# Reading a minibinder interface, mutation by mutation

The starting design was a 66-residue minibinder set against the beta subunit of bacterial protocatechuate 3,4-dioxygenase. All structures and binding effects described here were predicted by computer, and none was measured in an experiment.

Target sequence: MPEGDAGRRGEDPSFPPFFFPDYRSTTSRAPSRPLVEPPRTISELTGPGPALAETIEPDADLTSNAGTGIVALGERIIVTGTLRDGADDPVPNALIEIWQANAAGRYLHDEDRHDAPLDPNFTGVGRCLTDETGAYRFLSVRPGAYPWGNHPNAWRPSHVHLSIFGTSFSDRLVTQMYFPGDPLQAIDPIFNAVPDPAARDRLVARYDHQVTESDWALGFRFDVRLAGPAATPFENPETPHGRRIHAG

Starting binder sequence: MSQEKLEKAAELVLDAQRKSKSGDKFVSLTAVKHMVRRKSSDYSDEDILEVVKKIAKSGEFEVYEF

A model of the two together, with the target as the first chain:
Amino acid sequence: MPEGDAGRRGEDPSFPPFFFPDYRSTTSRAPSRPLVEPPRTISELTGPGPALAETIEPDADLTSNAGTGIVALGERIIVTGTLRDGADDPVPNALIEIWQANAAGRYLHDEDRHDAPLDPNFTGVGRCLTDETGAYRFLSVRPGAYPWGNHPNAWRPSHVHLSIFGTSFSDRLVTQMYFPGDPLQAIDPIFNAVPDPAARDRLVARYDHQVTESDWALGFRFDVRLAGPAATPFENPETPHGRRIHAG
Amino acid sequence: MSQEKLEKAAELVLDAQRKSKSGDKFVSLTAVKHMVRRKSSDYSDEDILEVVKKIAKSGEFEVYEF
């Protein structure tokens, strides 16, 4: 892959190129379904009913945050990690946004329909905040691999999209977390667009026995650094998988 | 809330996104809410939607619900 578009994203050529050929455009979908009310999770779940931490923890459980009362299909996973800035300090109270395909590889708002089924109990969207030590945690199902139209017969390996904000909201990182042992990574143009192999390897979550809940969920660790020599590579995000909000 | 305050809130979000090192051309509804309410808890959900509409009207960033 050629050197990235560092000129558009600053002068650090170690960043991957921002160009990501994504045939999924912002073509017209009705803006449609009710606008997401505020995440009902924080105010609804921290009220007088069953109390949870003040974090947006219910939005951090993608297996059950679709509001149906039924858990999502698929292999349950726990993802945890720490967020640090360029000075290697933990970043507390940082917003992490999560989106992914379901276990069959289907996104809820995918403009290009494909054969994989939707899961009515899985939106593929979640959110969490880092705690005072910079730690975060979310629960989901392992996303399926899926075909994409930007290359002939191309299949994306399993991955989770993350948008991560630092202390300043201008310290934003959009990236993809990959899973260990996935042979599709070797041929994936997006994963291999990261030119430094060590930086590329930092995008692969590590299986962690201590995070794993035996017989229930496999645990993965994905630490994120916003800057510095061990910085997490960013993805070149083109079009998010989601519903666009128009000016009215 | 006054249109002036809502416009200023939108501009603060836009300024933060313009400075992003990742060069992203989108922001989520949830991120807007988080940024705005971290500065002041006085913004209602209606106020947040108005801020989002002002951001979208600018044409600089697409606003998404994920």

The binder's second helix lay across a hydrophobic patch formed by target Leu95, Phe165 and Phe169. Phe26, on its first strand, sat among target Trp99, Val174 and Pro240. Its second strand and tail ran along a target loop, pairing backbones with Arg243 and Ile245.

Each design below introduced binder mutations into the working design, meaning the best one so far, and was compared with it.

## Design 1: Glu65 to Val

When Glu65 to Val was introduced, predicted binding weakened. In the binder's tail, Glu65 had formed a salt bridge and a backbone hydrogen bond with target Arg243 while resting against Ile245. Valine cannot pair charges, which may have mattered, but the mutant could not be placed reliably and was dropped.

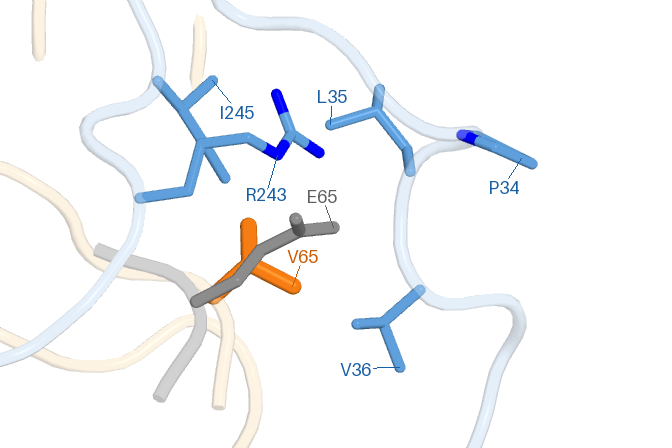
Glu65 to Val overlaid on the earlier pose, with the old side chain gray, the new one orange, and target residues including Arg243 and Ile245 blue. These views use one predicted model apiece and draw its polar contacts as dashes; the description keeps to bonds found in a majority of the models.

## Design 2: Leu49 to Met

Leu49 to Met had essentially no effect on predicted binding. Leu49, in the third helix, had no consistent target contact, and the more flexible methionine only grazed target Ile245. Leucine stayed.

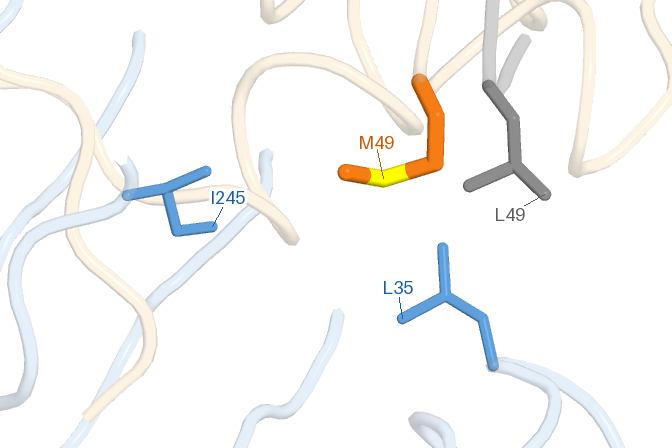
Leu49 to Met beside target Leu35 and Ile245.

## Design 3: Gly23 to Leu

No real effect on affinity was expected from Gly23 to Leu. This loop position, previously without a steady partner, now met target Phe234 and Pro237. However, the binder shifted and its Met35 left target Phe165, perhaps cancelling the gain. The mutation was not kept.

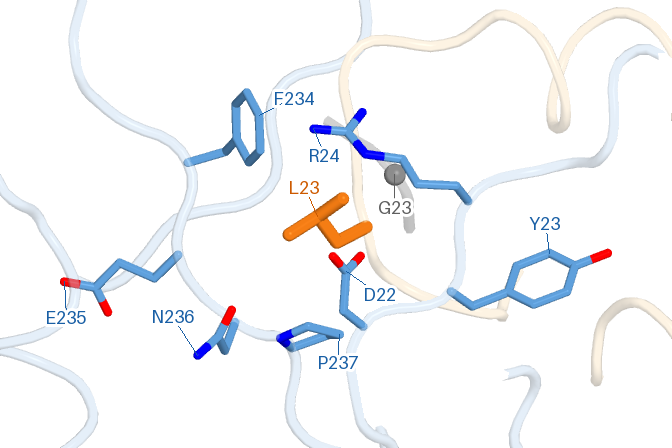
Gly23 to Leu near target Phe234 and Pro237, with the old binder overlaid on the new pose.

## Design 4: Glu65 to Lys

Honestly, the Glu65 to Lys mutant looked like a step backward in the predictions. A positive charge replaced the negative partner of target Arg243, making repulsion a plausible cause, although the pose was too uncertain to confirm it. Glutamate remained.

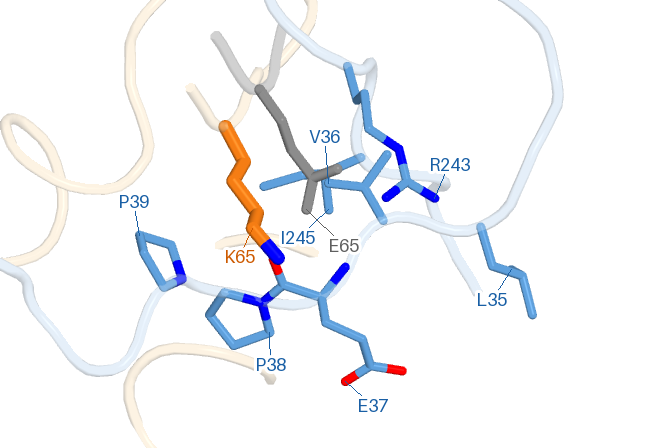
Glu65 to Lys with target residues including Arg243 and Ile245.

## Design 5: Ser22 to Val and Glu65 to Trp

With Ser22 to Val and Glu65 to Trp introduced together, modelled binding weakened. Loop residue Ser22 had only brushed the target around Val174, whereas Glu65 had engaged target Arg243. No dependable pose emerged, and both mutations were discarded. The earlier results cast suspicion on position 65, but this pair could not isolate it.

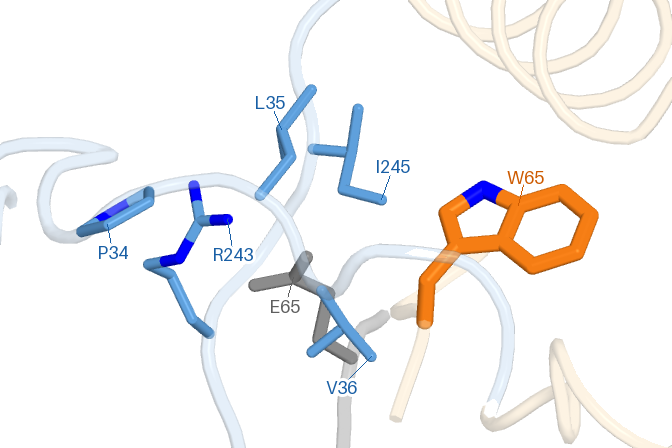
Glu65 to Trp overlaid on the earlier pose, near target Arg243 and Ile245.

## Design 6: Phe26 to Glu

Phe26 to Glu weakened predicted binding. The ring had nestled against target Trp99, Val174 and Pro240, a greasy setting where burying a charge is probably costly. The mutant found no convincing position on the target and was set aside.

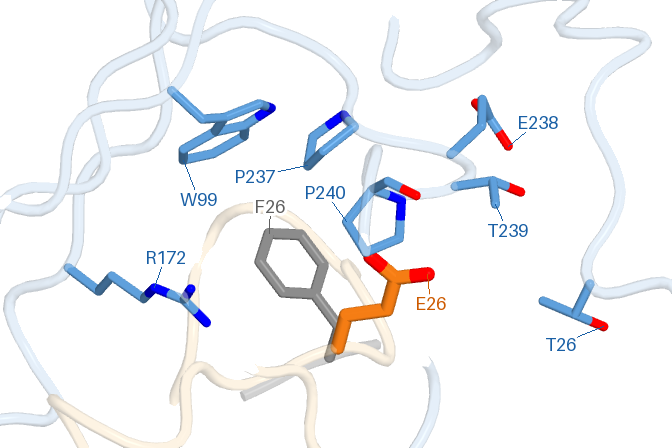
Phe26 to Glu overlaid on the earlier pose, near target Trp99, Arg172 and Pro240.

## Design 7: Lys33 to Trp

The expected effect of Lys33 to Trp on affinity was negligible. Unlike lysine, tryptophan reached from the second helix to target Ile56, and binder Asp45 and Leu49 picked up target Leu52. Meanwhile, binder Glu62 and Glu65 lost their salt bridges, so gains and losses may have balanced. The working design stood.

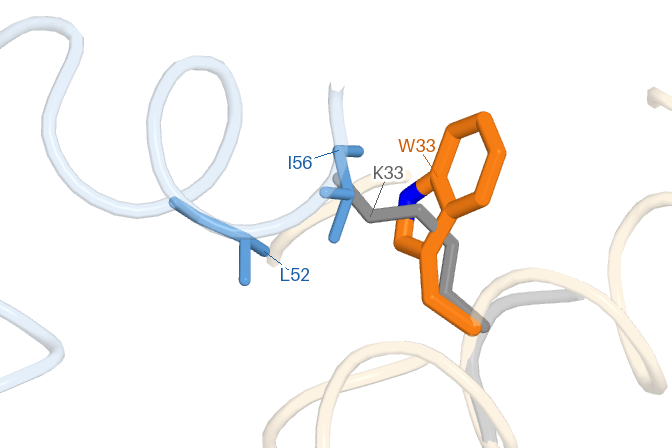
Lys33 to Trp beside target Leu52 and Ile56, with the old binder overlaid on the new pose.

## Design 8: His34 to Tyr

The His34 to Tyr mutant looked like an improvement in predicted binding. Histidine, on the second helix, had touched target Leu95 and Phe169. Tyrosine kept those contacts, extended to target Leu52, Ile56, Ala94, Leu129 and Phe165, and hydrogen-bonded to the backbone of Asn93 and Leu95.

Its larger ring probably filled the hydrophobic patch better, while its hydroxyl satisfied polar backbone atoms there. Tyr34 entered the working design.

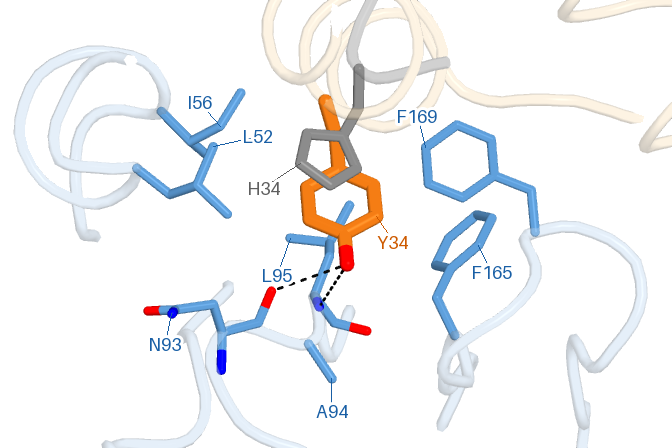
His34 to Tyr among target Asn93, Leu95, Phe165 and Phe169.

## Design 9: Phe26 to Trp

When Phe26 to Trp was added, computed binding improved. In the working design, Phe26 had been lying against target Glu238, Thr239 and Pro240. With tryptophan, the binder shifted and the residue contacted target Trp99, Arg172, Val174 and Pro240, hydrogen-bonding to the Glu238 backbone and, through its own backbone, to Arg172.

An indole offers both a broader face and an NH donor, either of which could have helped. Trp26 was carried forward.

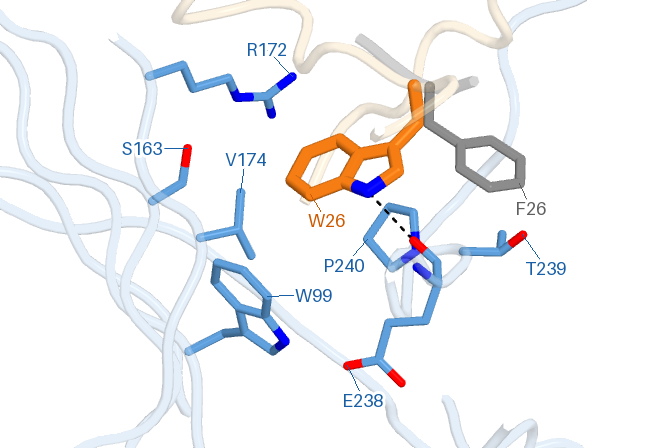
Phe26 to Trp among target Trp99, Arg172, Val174, Glu238 and Pro240.

## Design 10: Val52 to Ala

Val52 to Ala improved predicted binding. Valine, in the third helix, had leaned on target Ile245, while alanine made no lasting contact. Elsewhere, binder Lys39 gained target Phe169. These contacts did not clearly explain the benefit, but Ala52 was kept.

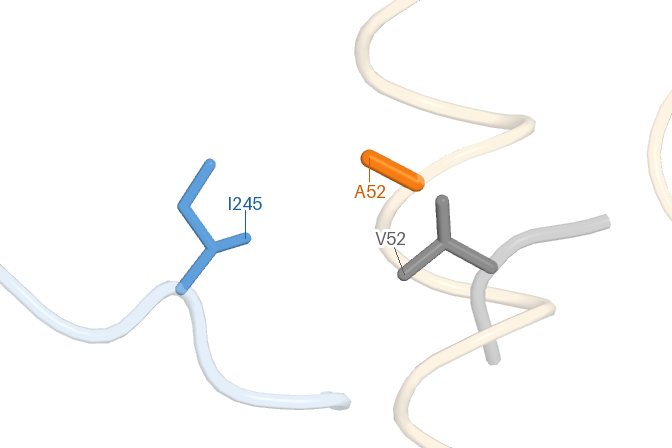
Val52 to Ala beside target Ile245.

## Design 11: Trp26 to Phe

The computed effect of Trp26 to Phe on affinity was detrimental. Phenylalanine still met target Trp99, Val174 and Pro240, but gave up the packing against Arg172 and the hydrogen bond to Glu238. This supported a preference for the larger ring, and Trp26 stayed.

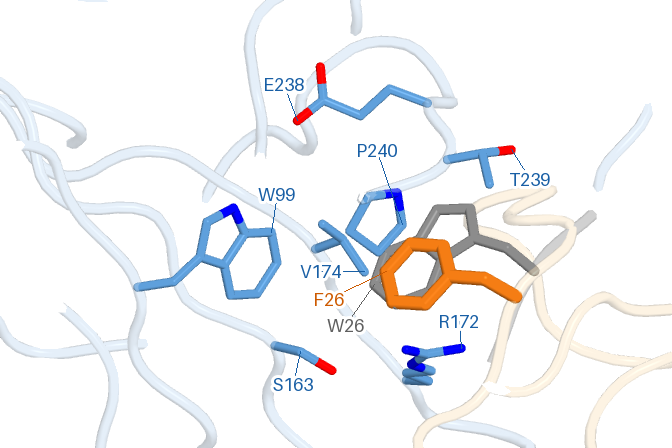
Trp26 to Phe among target Trp99, Arg172, Glu238 and Pro240.

## Design 12: Lys33 to Phe and Tyr34 to Phe

Honestly, combining Lys33 to Phe with Tyr34 to Phe looked like a large step backward in predicted binding. Lys33 had by now settled against target Ile56, which Phe33 only skimmed. Phe34 remained on the hydrophobic patch but lost the hydrogen bonds to target Asn93 and Leu95, and the binder moved.

The missing hydroxyl was a likely contributor, though the two mutations were not tested separately. Neither was retained.

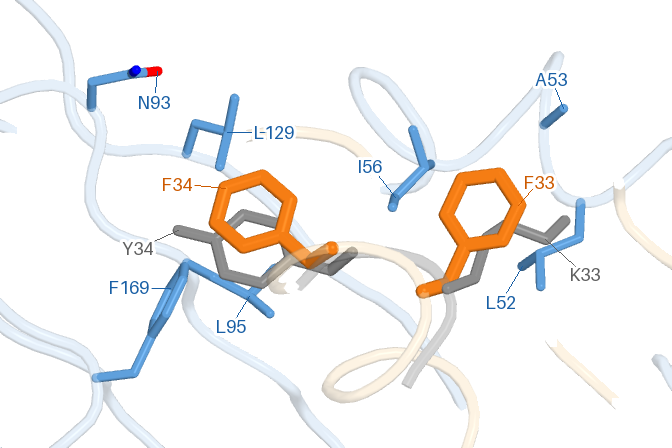
Lys33 to Phe and Tyr34 to Phe near target Ile56, Asn93, Leu95 and Phe169.

## Design 13: Asp24 to Ala and Phe66 to Ile

When Asp24 to Ala and Phe66 to Ile went in together, modelled binding improved. Loop residue Asp24 had rested on target Val174 and Pro237, whereas alanine made only glancing contact. At the binder's C-terminus, isoleucine kept target Trp99 and Pro240, let go of Glu97 and Val125, and hydrogen-bonded through its backbone to Arg127.

Binder Ser22 also gained target Arg172, while Trp26 lost its bond to target Glu238. Removing a charge near nonpolar residues or easing the tail's fit might explain the gain, but neither mutation could be credited alone. Both joined the working design.

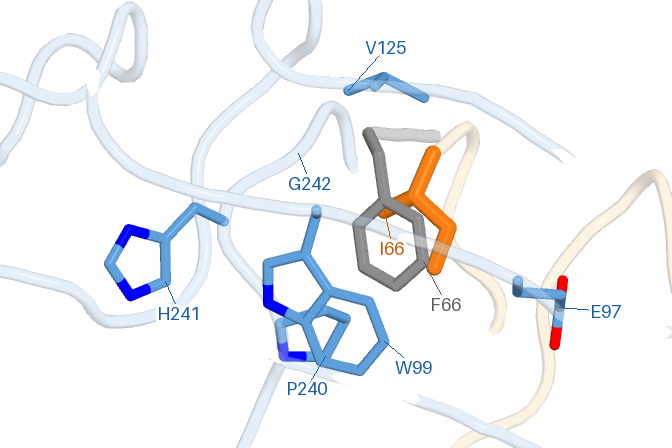
Phe66 to Ile near target Glu97, Trp99, Val125 and Pro240.

## Design 14: Gln17 to Met and Trp26 to Phe

Gln17 to Met with Trp26 to Phe greatly weakened predicted binding. From the first helix, Gln17 had hydrogen-bonded to target Arg172 and the Phe169 backbone, while methionine found no steady partner. Phe26 lacked tryptophan's contacts with target Trp99 and Arg172, and the binder repositioned.

Phenylalanine had already been unfavorable in design 11, and losing glutamine's bonds may have added to the cost. Both mutations were dropped.

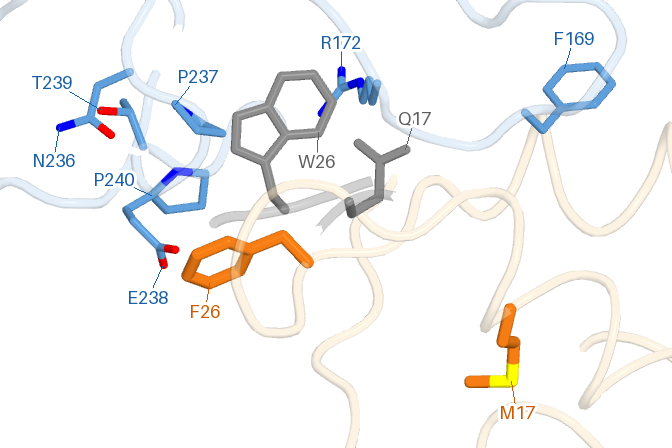
Gln17 to Met and Trp26 to Phe near target Phe169, Arg172, Glu238 and Pro240.

## Design 15: Tyr43 to Trp

Tyr43 to Trp was expected to leave affinity about the same. Neither ring engaged the target from this loop, so the extra bulk apparently had nothing to work with. Tyrosine stayed.

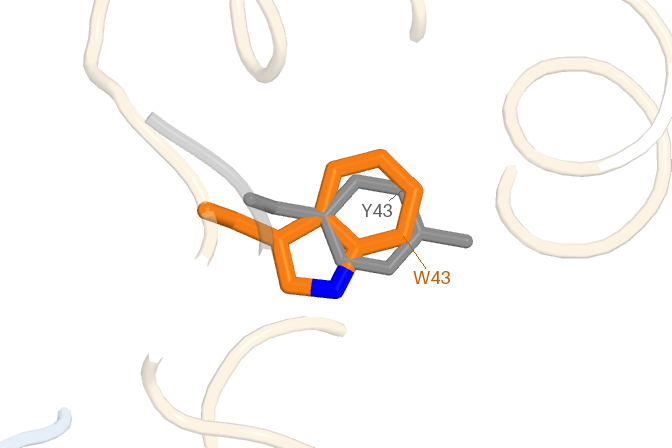
Tyr43 to Trp, with the old binder overlaid on the new pose and no target residue near enough to draw.

## Design 16: Lys21 to Asp

The Lys21 to Asp mutant looked like a wash in the predictions. Lysine had lightly touched target Ser170 and Phe234, and aspartate only brushed Ser170. Although the pose changed, this loop position seemed too peripheral for its charge to matter. The mutation was not adopted.

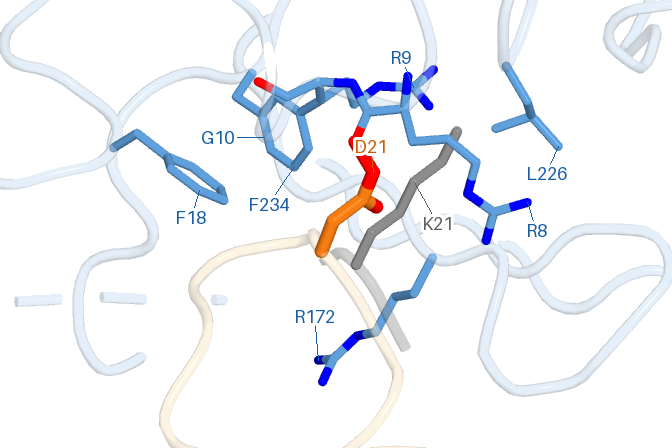
Lys21 to Asp with target residues including Arg172 and Phe234.

## Design 17: Ile66 to His

When Ile66 to His was introduced, predicted binding was essentially unchanged. Histidine kept target Pro240, traded Trp99 for Val125, and hydrogen-bonded to the His241 backbone. The binder shifted, and its residues 30 and 66 lost their bonds to target Arg127, suggesting an even exchange. Isoleucine remained.

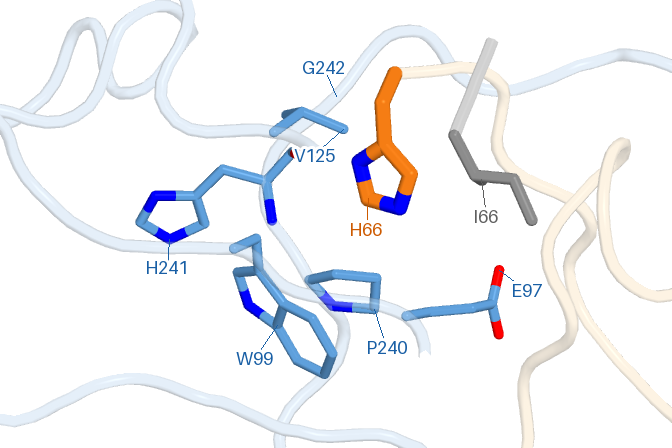
Ile66 to His near target Trp99, Val125, Pro240 and His241.

## The overall best design

Design 13 ranked highest, with a confidently modelled interface and far better predicted binding than the start. It carried Asp24 to Ala, Phe26 to Trp, His34 to Tyr, Val52 to Ala and Phe66 to Ile.

Final binder sequence: MSQEKLEKAAELVLDAQRKSKSGAKWVSLTAVKYMVRRKSSDYSDEDILEVAKKIAKSGEFEVYEI

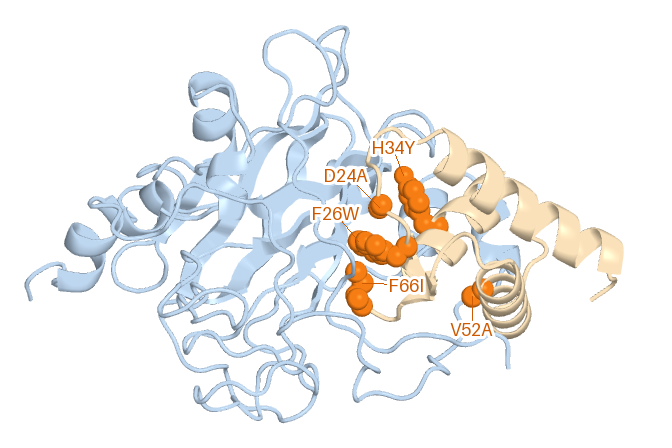
The final complex, with the target pale blue, the binder pale orange, and side chains that differ from the start as orange spheres.

## What this target wants from a binder

The predictions favored large aromatic side chains with some polar character at two binder positions. Tyr34 covered the target patch around Leu95 and Phe169 while bonding to the backbone there, and Trp26 sat against target Trp99 and Pro240. Around these anchors, the best design kept Gln17 bonded to target Arg172 and paired the backbones of Val63 and Glu65 with target Ile245 and Arg243. Glutamate was preferred at position 65, though its salt bridge was absent from the final model and may not have been the whole reason.

The predictions also favored a small alanine at binder position 52, and Ala24 together with Ile66, where histidine did about as well. Single mutations at positions 21, 23, 33, 43 and 49 made little difference, even when they added contacts. The changes to avoid, by these predictions, were glutamate or the smaller phenylalanine at 26 and valine or lysine at 65. On the less direct evidence of paired mutations, it also looked unwise to put tryptophan at 65 or to remove the hydrogen-bonding groups of Gln17 and Tyr34.